Side-chain changes in a minibinder designed against Spo0E

The starting design is a 90-residue helical minibinder, modelled with its first helix lying against the sporulation protein Spo0E from Bacillota.

Target sequence: MKTSNCSTHTTSNEAQILYARITKVKAELHELVKNLGMVHELTVAKSQELDVVVNEYMTHKNQL

Starting design: SFMAGFSPLEKRALRIFITAMEGYKDSSDDEIFDMALKQAKNGAAHVIKLFIKGMAGVSLNSEKEVIEYLKNNKKEVVKAIREMVKEYAI

This is the structural model for those sequences.
Amino acid sequence: MKTSNCSTHTTSNEAQILYARITKVKAELHELVKNLGMVHELTVAKSQELDVVVNEYMTHKNQL
Amino acid sequence: SFMAGFSPLEKRALRIFITAMEGYKDSSDDEIFDMALKQAKNGAAHVIKLFIKGMAGVSLNSEKEVIEYLKNNKKEVVKAIREMVKEYAI
């Protein structure tokens, strides 16, 4: 059984999930900047995580 | 674009700054300025230097020069931060 139609149904749901994750990752980044500063390795790693989620969101958004 | 003249590492640093300043988008000019100044004093002067170069084309060479530029150009710096947040924050 193919799951291709499942992909269509999850498209708008996945965009909502991705946007919520962007919001969460931004909040985590804000806390890391406050606690550790902008140049700390953990802060930089969180910024890299944010880039990944933003790229996924933008790719998914363009498919809608 | 503001980002086009920077290396990948420099762009990373600027995105962290912009995203941090997005958290202050509803804050007063003084609060935004104080956060930028705090970062410059707490080991991130090189990031603030990159931002200043992008906003004004001015190349600064030390933490002391960055701090003095912020203090002498507060209004222009805060305006540029707000504009950058609008343009580049998600």

On binder helix 1, R12 and R15 form salt bridges with target D51, E22 pairs with target K26, and T19 and A20 rest against target L29 and V33. Binder I16, F17, Q39, A44 and V47 gather around M38, in a target loop. All structures and outcomes here come from computation, and none is measured.

The first mutant carries R12N/Q39Y/A44I/V47F, and the predicted outcome for binding is a large decline. Binder R12 had engaged target S47, Q48 and D51, while the other replaced residues touched target M38. The mutant cannot be placed reliably. Lost charge and crowding around M38 are plausible causes, but they cannot be separated.

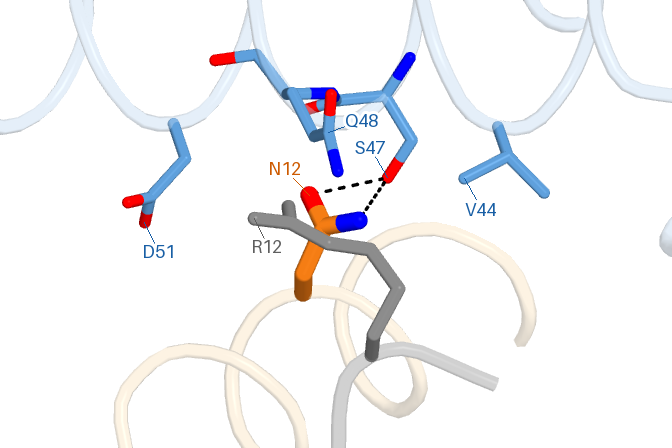
The binder's R12N change is shown with the old side chain in gray, the new one in orange, and target V44, S47, Q48 and D51 in blue. Here and below, any dashes link polar atoms that lie close in one sampled model; the discussion ignores those that don't recur across predictions.

In a word, the prediction for Q39I is worse. The glutamine, on binder helix 2, had leaned on target M38, and no dependable pose emerges with isoleucine. A nonpolar side chain branched near the backbone may fit poorly beside this loop.

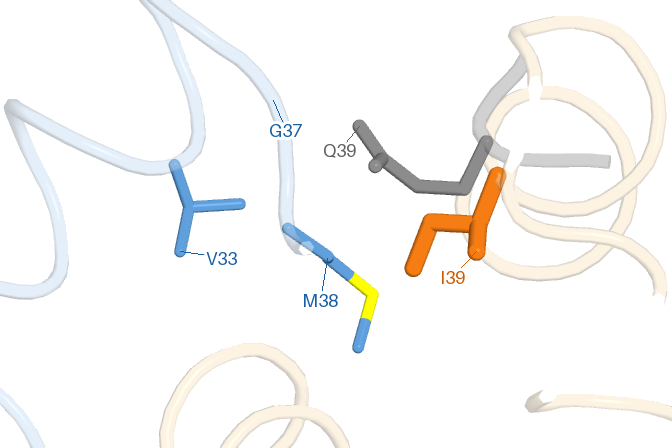
The Q39I change is shown beside target V33, G37 and M38.

Here is the call for I90M: predicted binding is flat. At the binder's C-terminus, methionine keeps the contact with target V54 and the backbone hydrogen bond to target K26, and also reaches target I22, Y57 and M58. The wider contact brings no evident benefit, so the starting design stays.

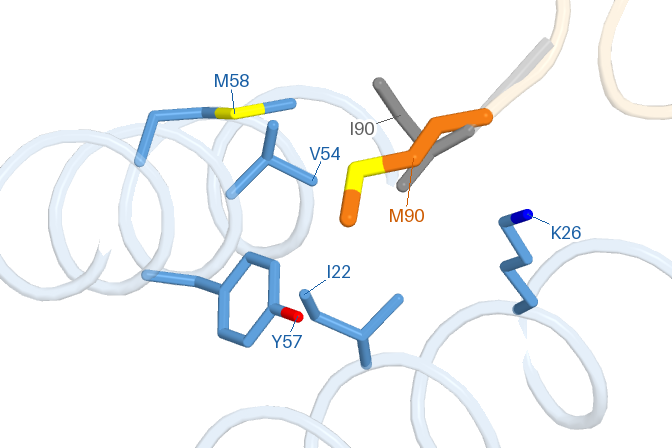
Target I22, K26, V54, Y57 and M58 are drawn with the I90M change.

In this model, E22D/M35F/Q39N/I90V appears to leave the binder no better or worse at binding. Binder D22 preserves the salt bridge to target K26, F35 settles against target V33, and N39 still meets target M38. Binder V90 touches target I22, K26 and V54 but loses the backbone hydrogen bond. The changes may each be tolerated or may offset one another.

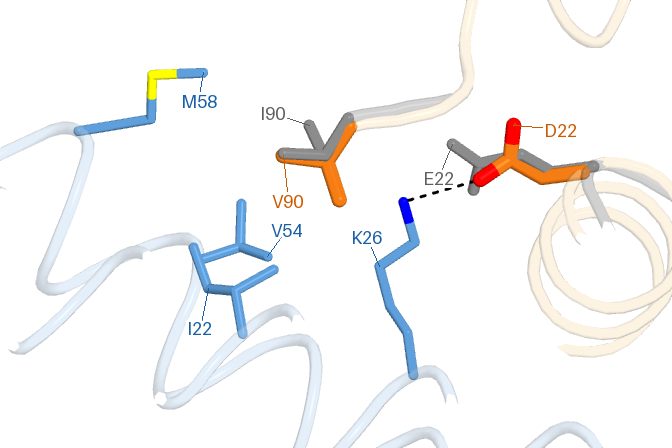
The I90V and E22D changes appear with target I22, K26, V54 and M58.

The change I16M is made, and the predicted outcome is an improvement. This helix 1 residue keeps its contacts with target M38, V44 and S47 and adds T43, perhaps because methionine is longer and more flexible. Binder T19 gains contact with target K26, while binder R12 loses its hydrogen bond to the target S47 backbone and binder H46 leaves target V39. This mutant becomes the best design so far.

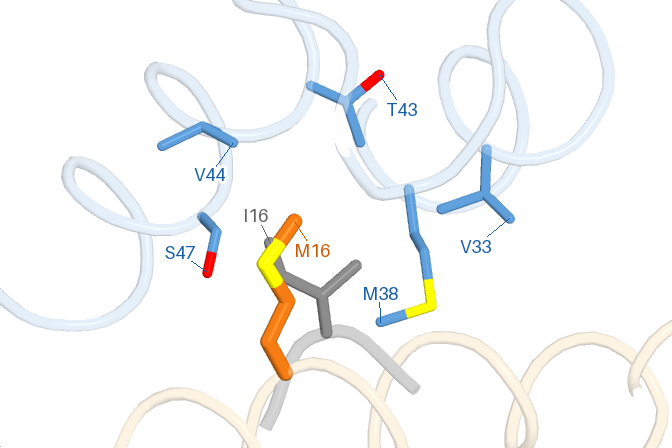
A close-up shows I16M with target V33, M38, T43, V44 and S47.

For Y24M, the one-word prediction is worse. The helix 1 tyrosine only grazed target K34, whereas methionine lies against target H30. Other contacts form too, but binder M16 loses target T43 and V44, and binder T19 loses its backbone hydrogen bond to target H30. The rearrangement may cost more than it adds.

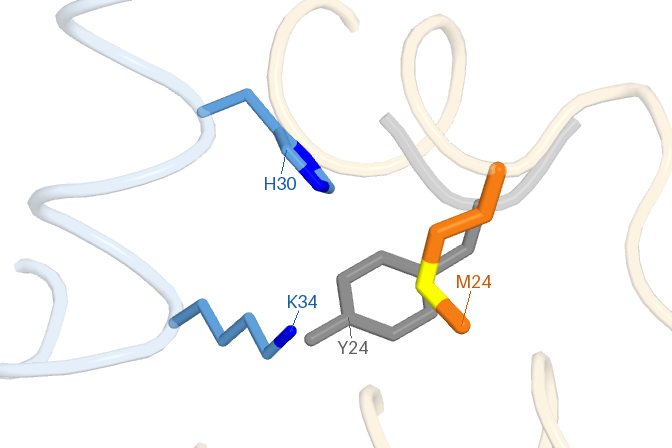
The Y24M change is shown beside target H30 and K34.

The call for R15K is that predicted binding is down. In this background, neither side chain at this helix 1 position holds a lasting contact with the target. Binder I90 gains target Y57 and binder T19 loses target K26, which does not clearly explain the decline.

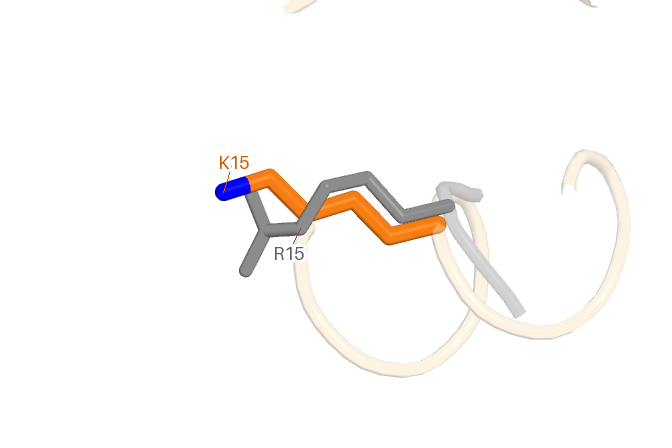
The R15K change is shown, with no target residue near enough to draw.

As modelled, A44H leaves the binder far worse at binding. The alanine sits in a binder loop against target M38, and the mutant has no trustworthy pose. There is probably too little room for a histidine ring.

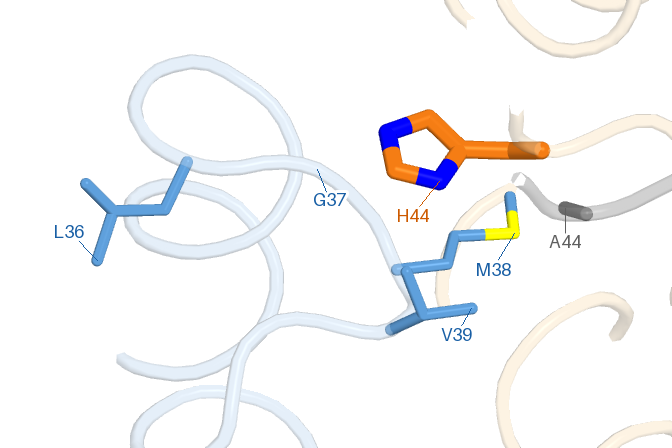
Target L36, G37, M38 and V39 are drawn with the A44H change.

With A44G made instead, the computed outcome is a decline. Glycine only brushes target M38 and V39, and although binder I48 now reaches M38, binder M16 loses target T43. Alanine may supply a small packing surface and restrain the loop in a way glycine cannot.

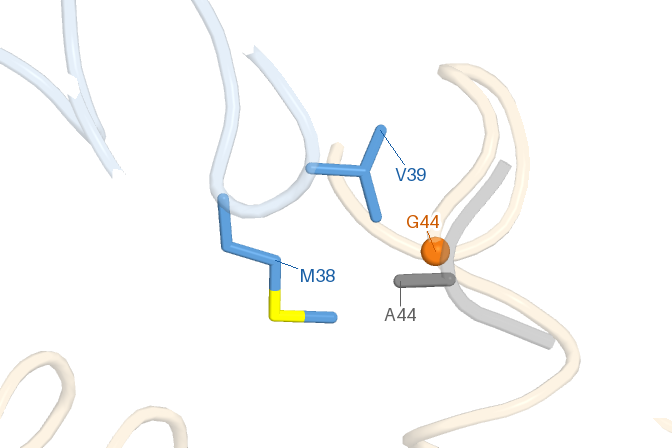
A close-up shows A44G with target M38 and V39.

Summed up in a word, R12L/Y24R/K38F/V47N is predicted to be worse, and by a wide margin. Binder R12 had paired with target D51 and binder V47 had touched target M38, while binder Y24 and K38 skimmed target K34. No reliable pose remains. Removing a charge and placing a polar group beside M38 could both contribute.

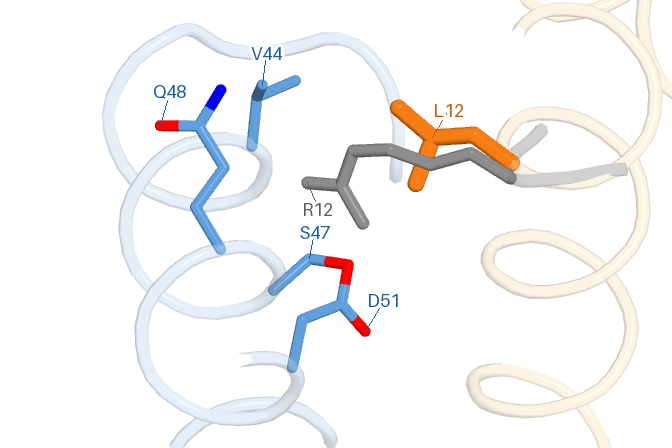
The R12L change appears with target V44, S47, Q48 and D51, with the mutant superimposed on the earlier design's pose.

For A13L, the call on predicted binding is flat. Neither residue at this helix 1 position touches the target consistently. Binder A20 gains target M38, while binder R12, M16 and A44 lose their respective contacts with target D51, T43 and M38. The I16M mutant remains the best design so far.

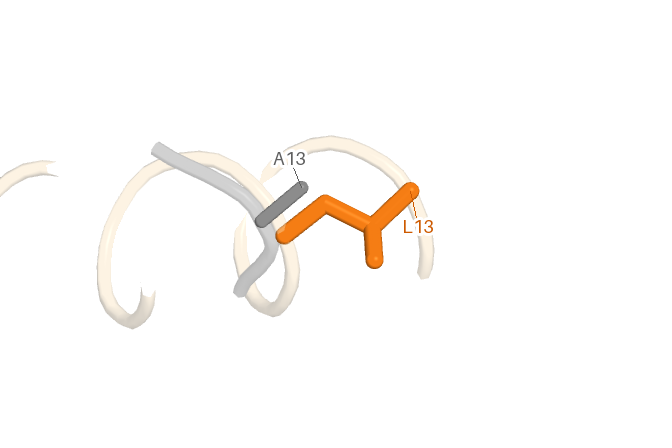
In this view of A13L, no target residue lies close enough to be included.

In the model, A13L/R15K/M16I/Y24M appears to make the binder better at binding. Binder L13 now lies against target M38 and V39, K15 forms a salt bridge with target D51, and M24 meets target H30. The restored binder I16 covers the same residues as methionine did, and binder R12 regains its hydrogen bond to the target S47 backbone. None of these substitutions was favored in isolation, which suggests that they depend on one another to seat helix 1. All four are carried forward.

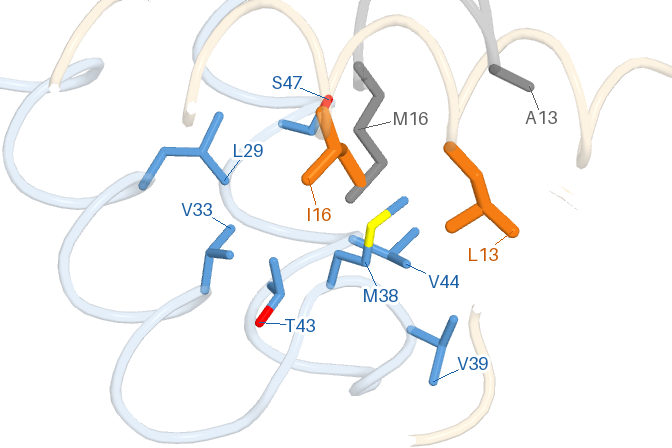
The M16I and A13L changes are shown with target L29, V33, M38, V39, T43, V44 and S47.

The binder next receives A56L, and the expected outcome for binding is essentially no change. This helix 3 position makes no persistent target contact before or after. Binder I90 gains a backbone hydrogen bond to target K26, but the change is not kept.

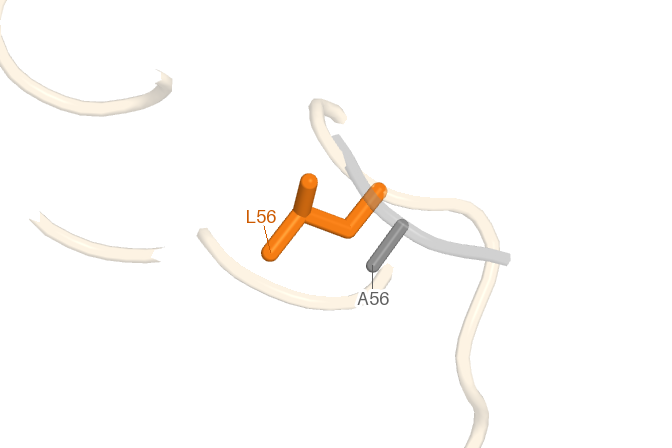
A close-up shows A56L, with the target too distant to be drawn.

One word covers the prediction for K15Q/E22I/M24G/I90L: worse. The salt bridges from binder K15 to target D51 and from binder E22 to target K26 disappear, and glycine gives up the contact with target H30. Binder L90 still touches target V54. Lost charge pairing is a likely contributor, though no single change can be blamed.

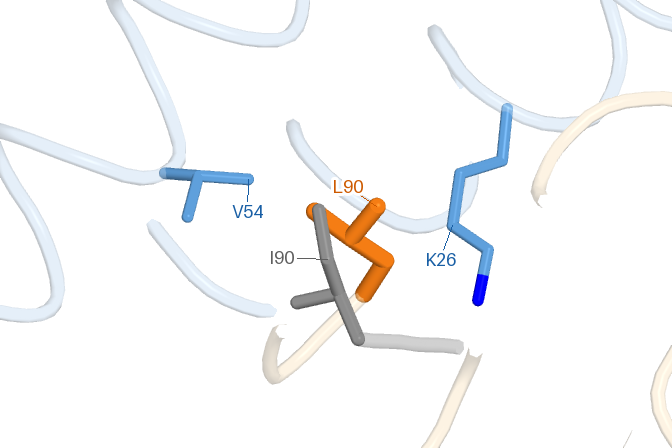
The I90L change is shown beside target K26 and V54.

Here the call for Q39N is that predicted binding is sharply down. In the best design so far, binder Q39 hydrogen-bonds to the backbone of target V33 and M38. Asparagine still touches M38 but seems too short to make those bonds, and binder contacts with target K26, H30 and K34 also fall away. The starting design lacks these bonds, which may be why the earlier mutant containing Q39N held level.

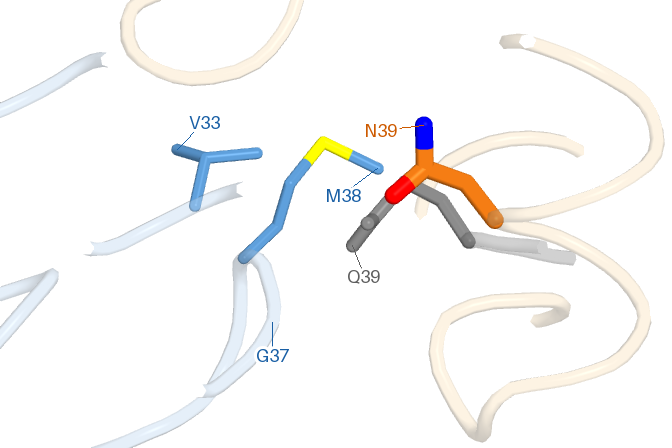
Target V33, G37 and M38 are drawn with the Q39N change.

In this model, N42K appears to leave the binder much worse at binding. The asparagine, in a binder loop, lightly touches target L36, G37 and V39. Lysine makes no stable contact, and binder K38 loses its hydrogen bond to the target K34 backbone. Asparagine may support the shape of the loop, since its direct contacts seem too slight to explain the effect.

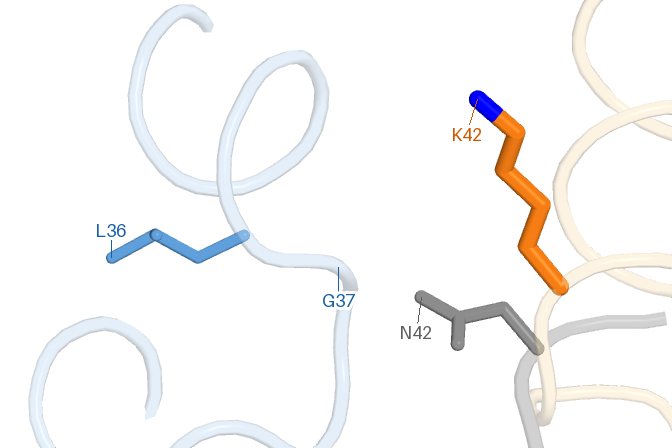
A close-up shows N42K with target L36 and G37.

The change L14M is introduced, and the computed outcome for binding is an improvement. Neither side chain at this helix 1 position steadily contacts the target. Binder I90 gains a backbone hydrogen bond to target K26, but that also happened with A56L without benefit, so the contacts do not explain the gain. The change is carried forward.

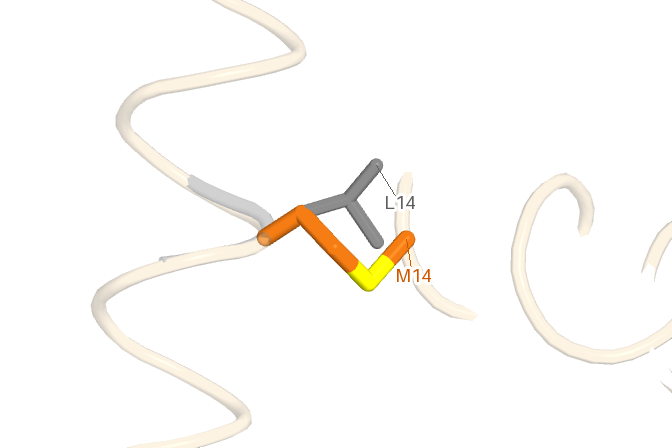
The L14M change is shown, with no target residue near enough to appear.

Put in a word, the prediction for Q39W is worse. Tryptophan lies against target V33 and M38 but loses glutamine's hydrogen bonds to their backbone, and binder M24 parts from target H30. Added bulk apparently does not replace a well-placed amide.

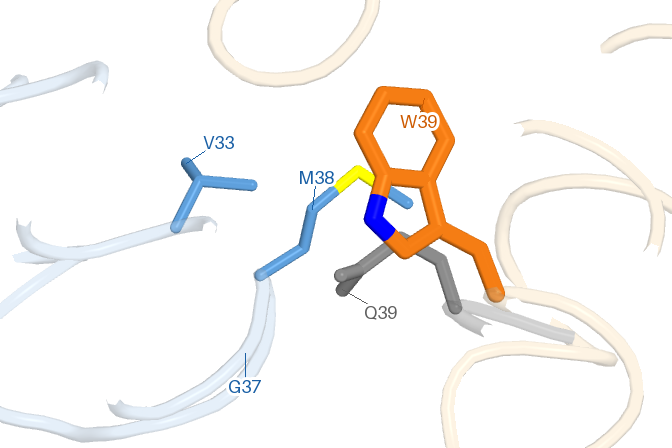
The Q39W change appears with target V33, G37 and M38.

The best design overall differs from the start by A13L/L14M/R15K/Y24M and is predicted to bind far better, with a confidently modelled interface.

Final design: SFMAGFSPLEKRLMKIFITAMEGMKDSSDDEIFDMALKQAKNGAAHVIKLFIKGMAGVSLNSEKEVIEYLKNNKKEVVKAIREMVKEYAI

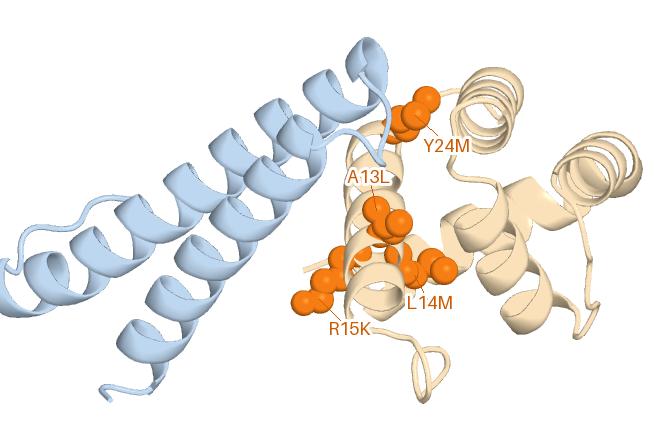
The whole final complex is shown with the target in pale blue, the binder in pale orange, and the side chains that differ from the start as orange spheres.

The predictions favor a binder that surrounds target M38 with nonpolar side chains, here L13, I16, F17, A44 and V47, with alanine preferred at position 44 over both glycine and histidine. Beside that target loop, they favor glutamine at binder position 39, long enough to hydrogen-bond to the backbone, and asparagine at 42. Along helix 1, they favor positive residues at 12 and 15 facing target D51, and an acidic residue at 22 facing target K26. Binder L13, K15 and M24 are favored as a set with I16, and M14 helps for reasons that remain unclear, while position 90 accepts several nonpolar residues against target V54. The designs predicted to fare worst put bulk at position 44, shorten the hydrogen-bonded Q39, replace N42 with lysine, or lose R12 and V47 alongside other changes.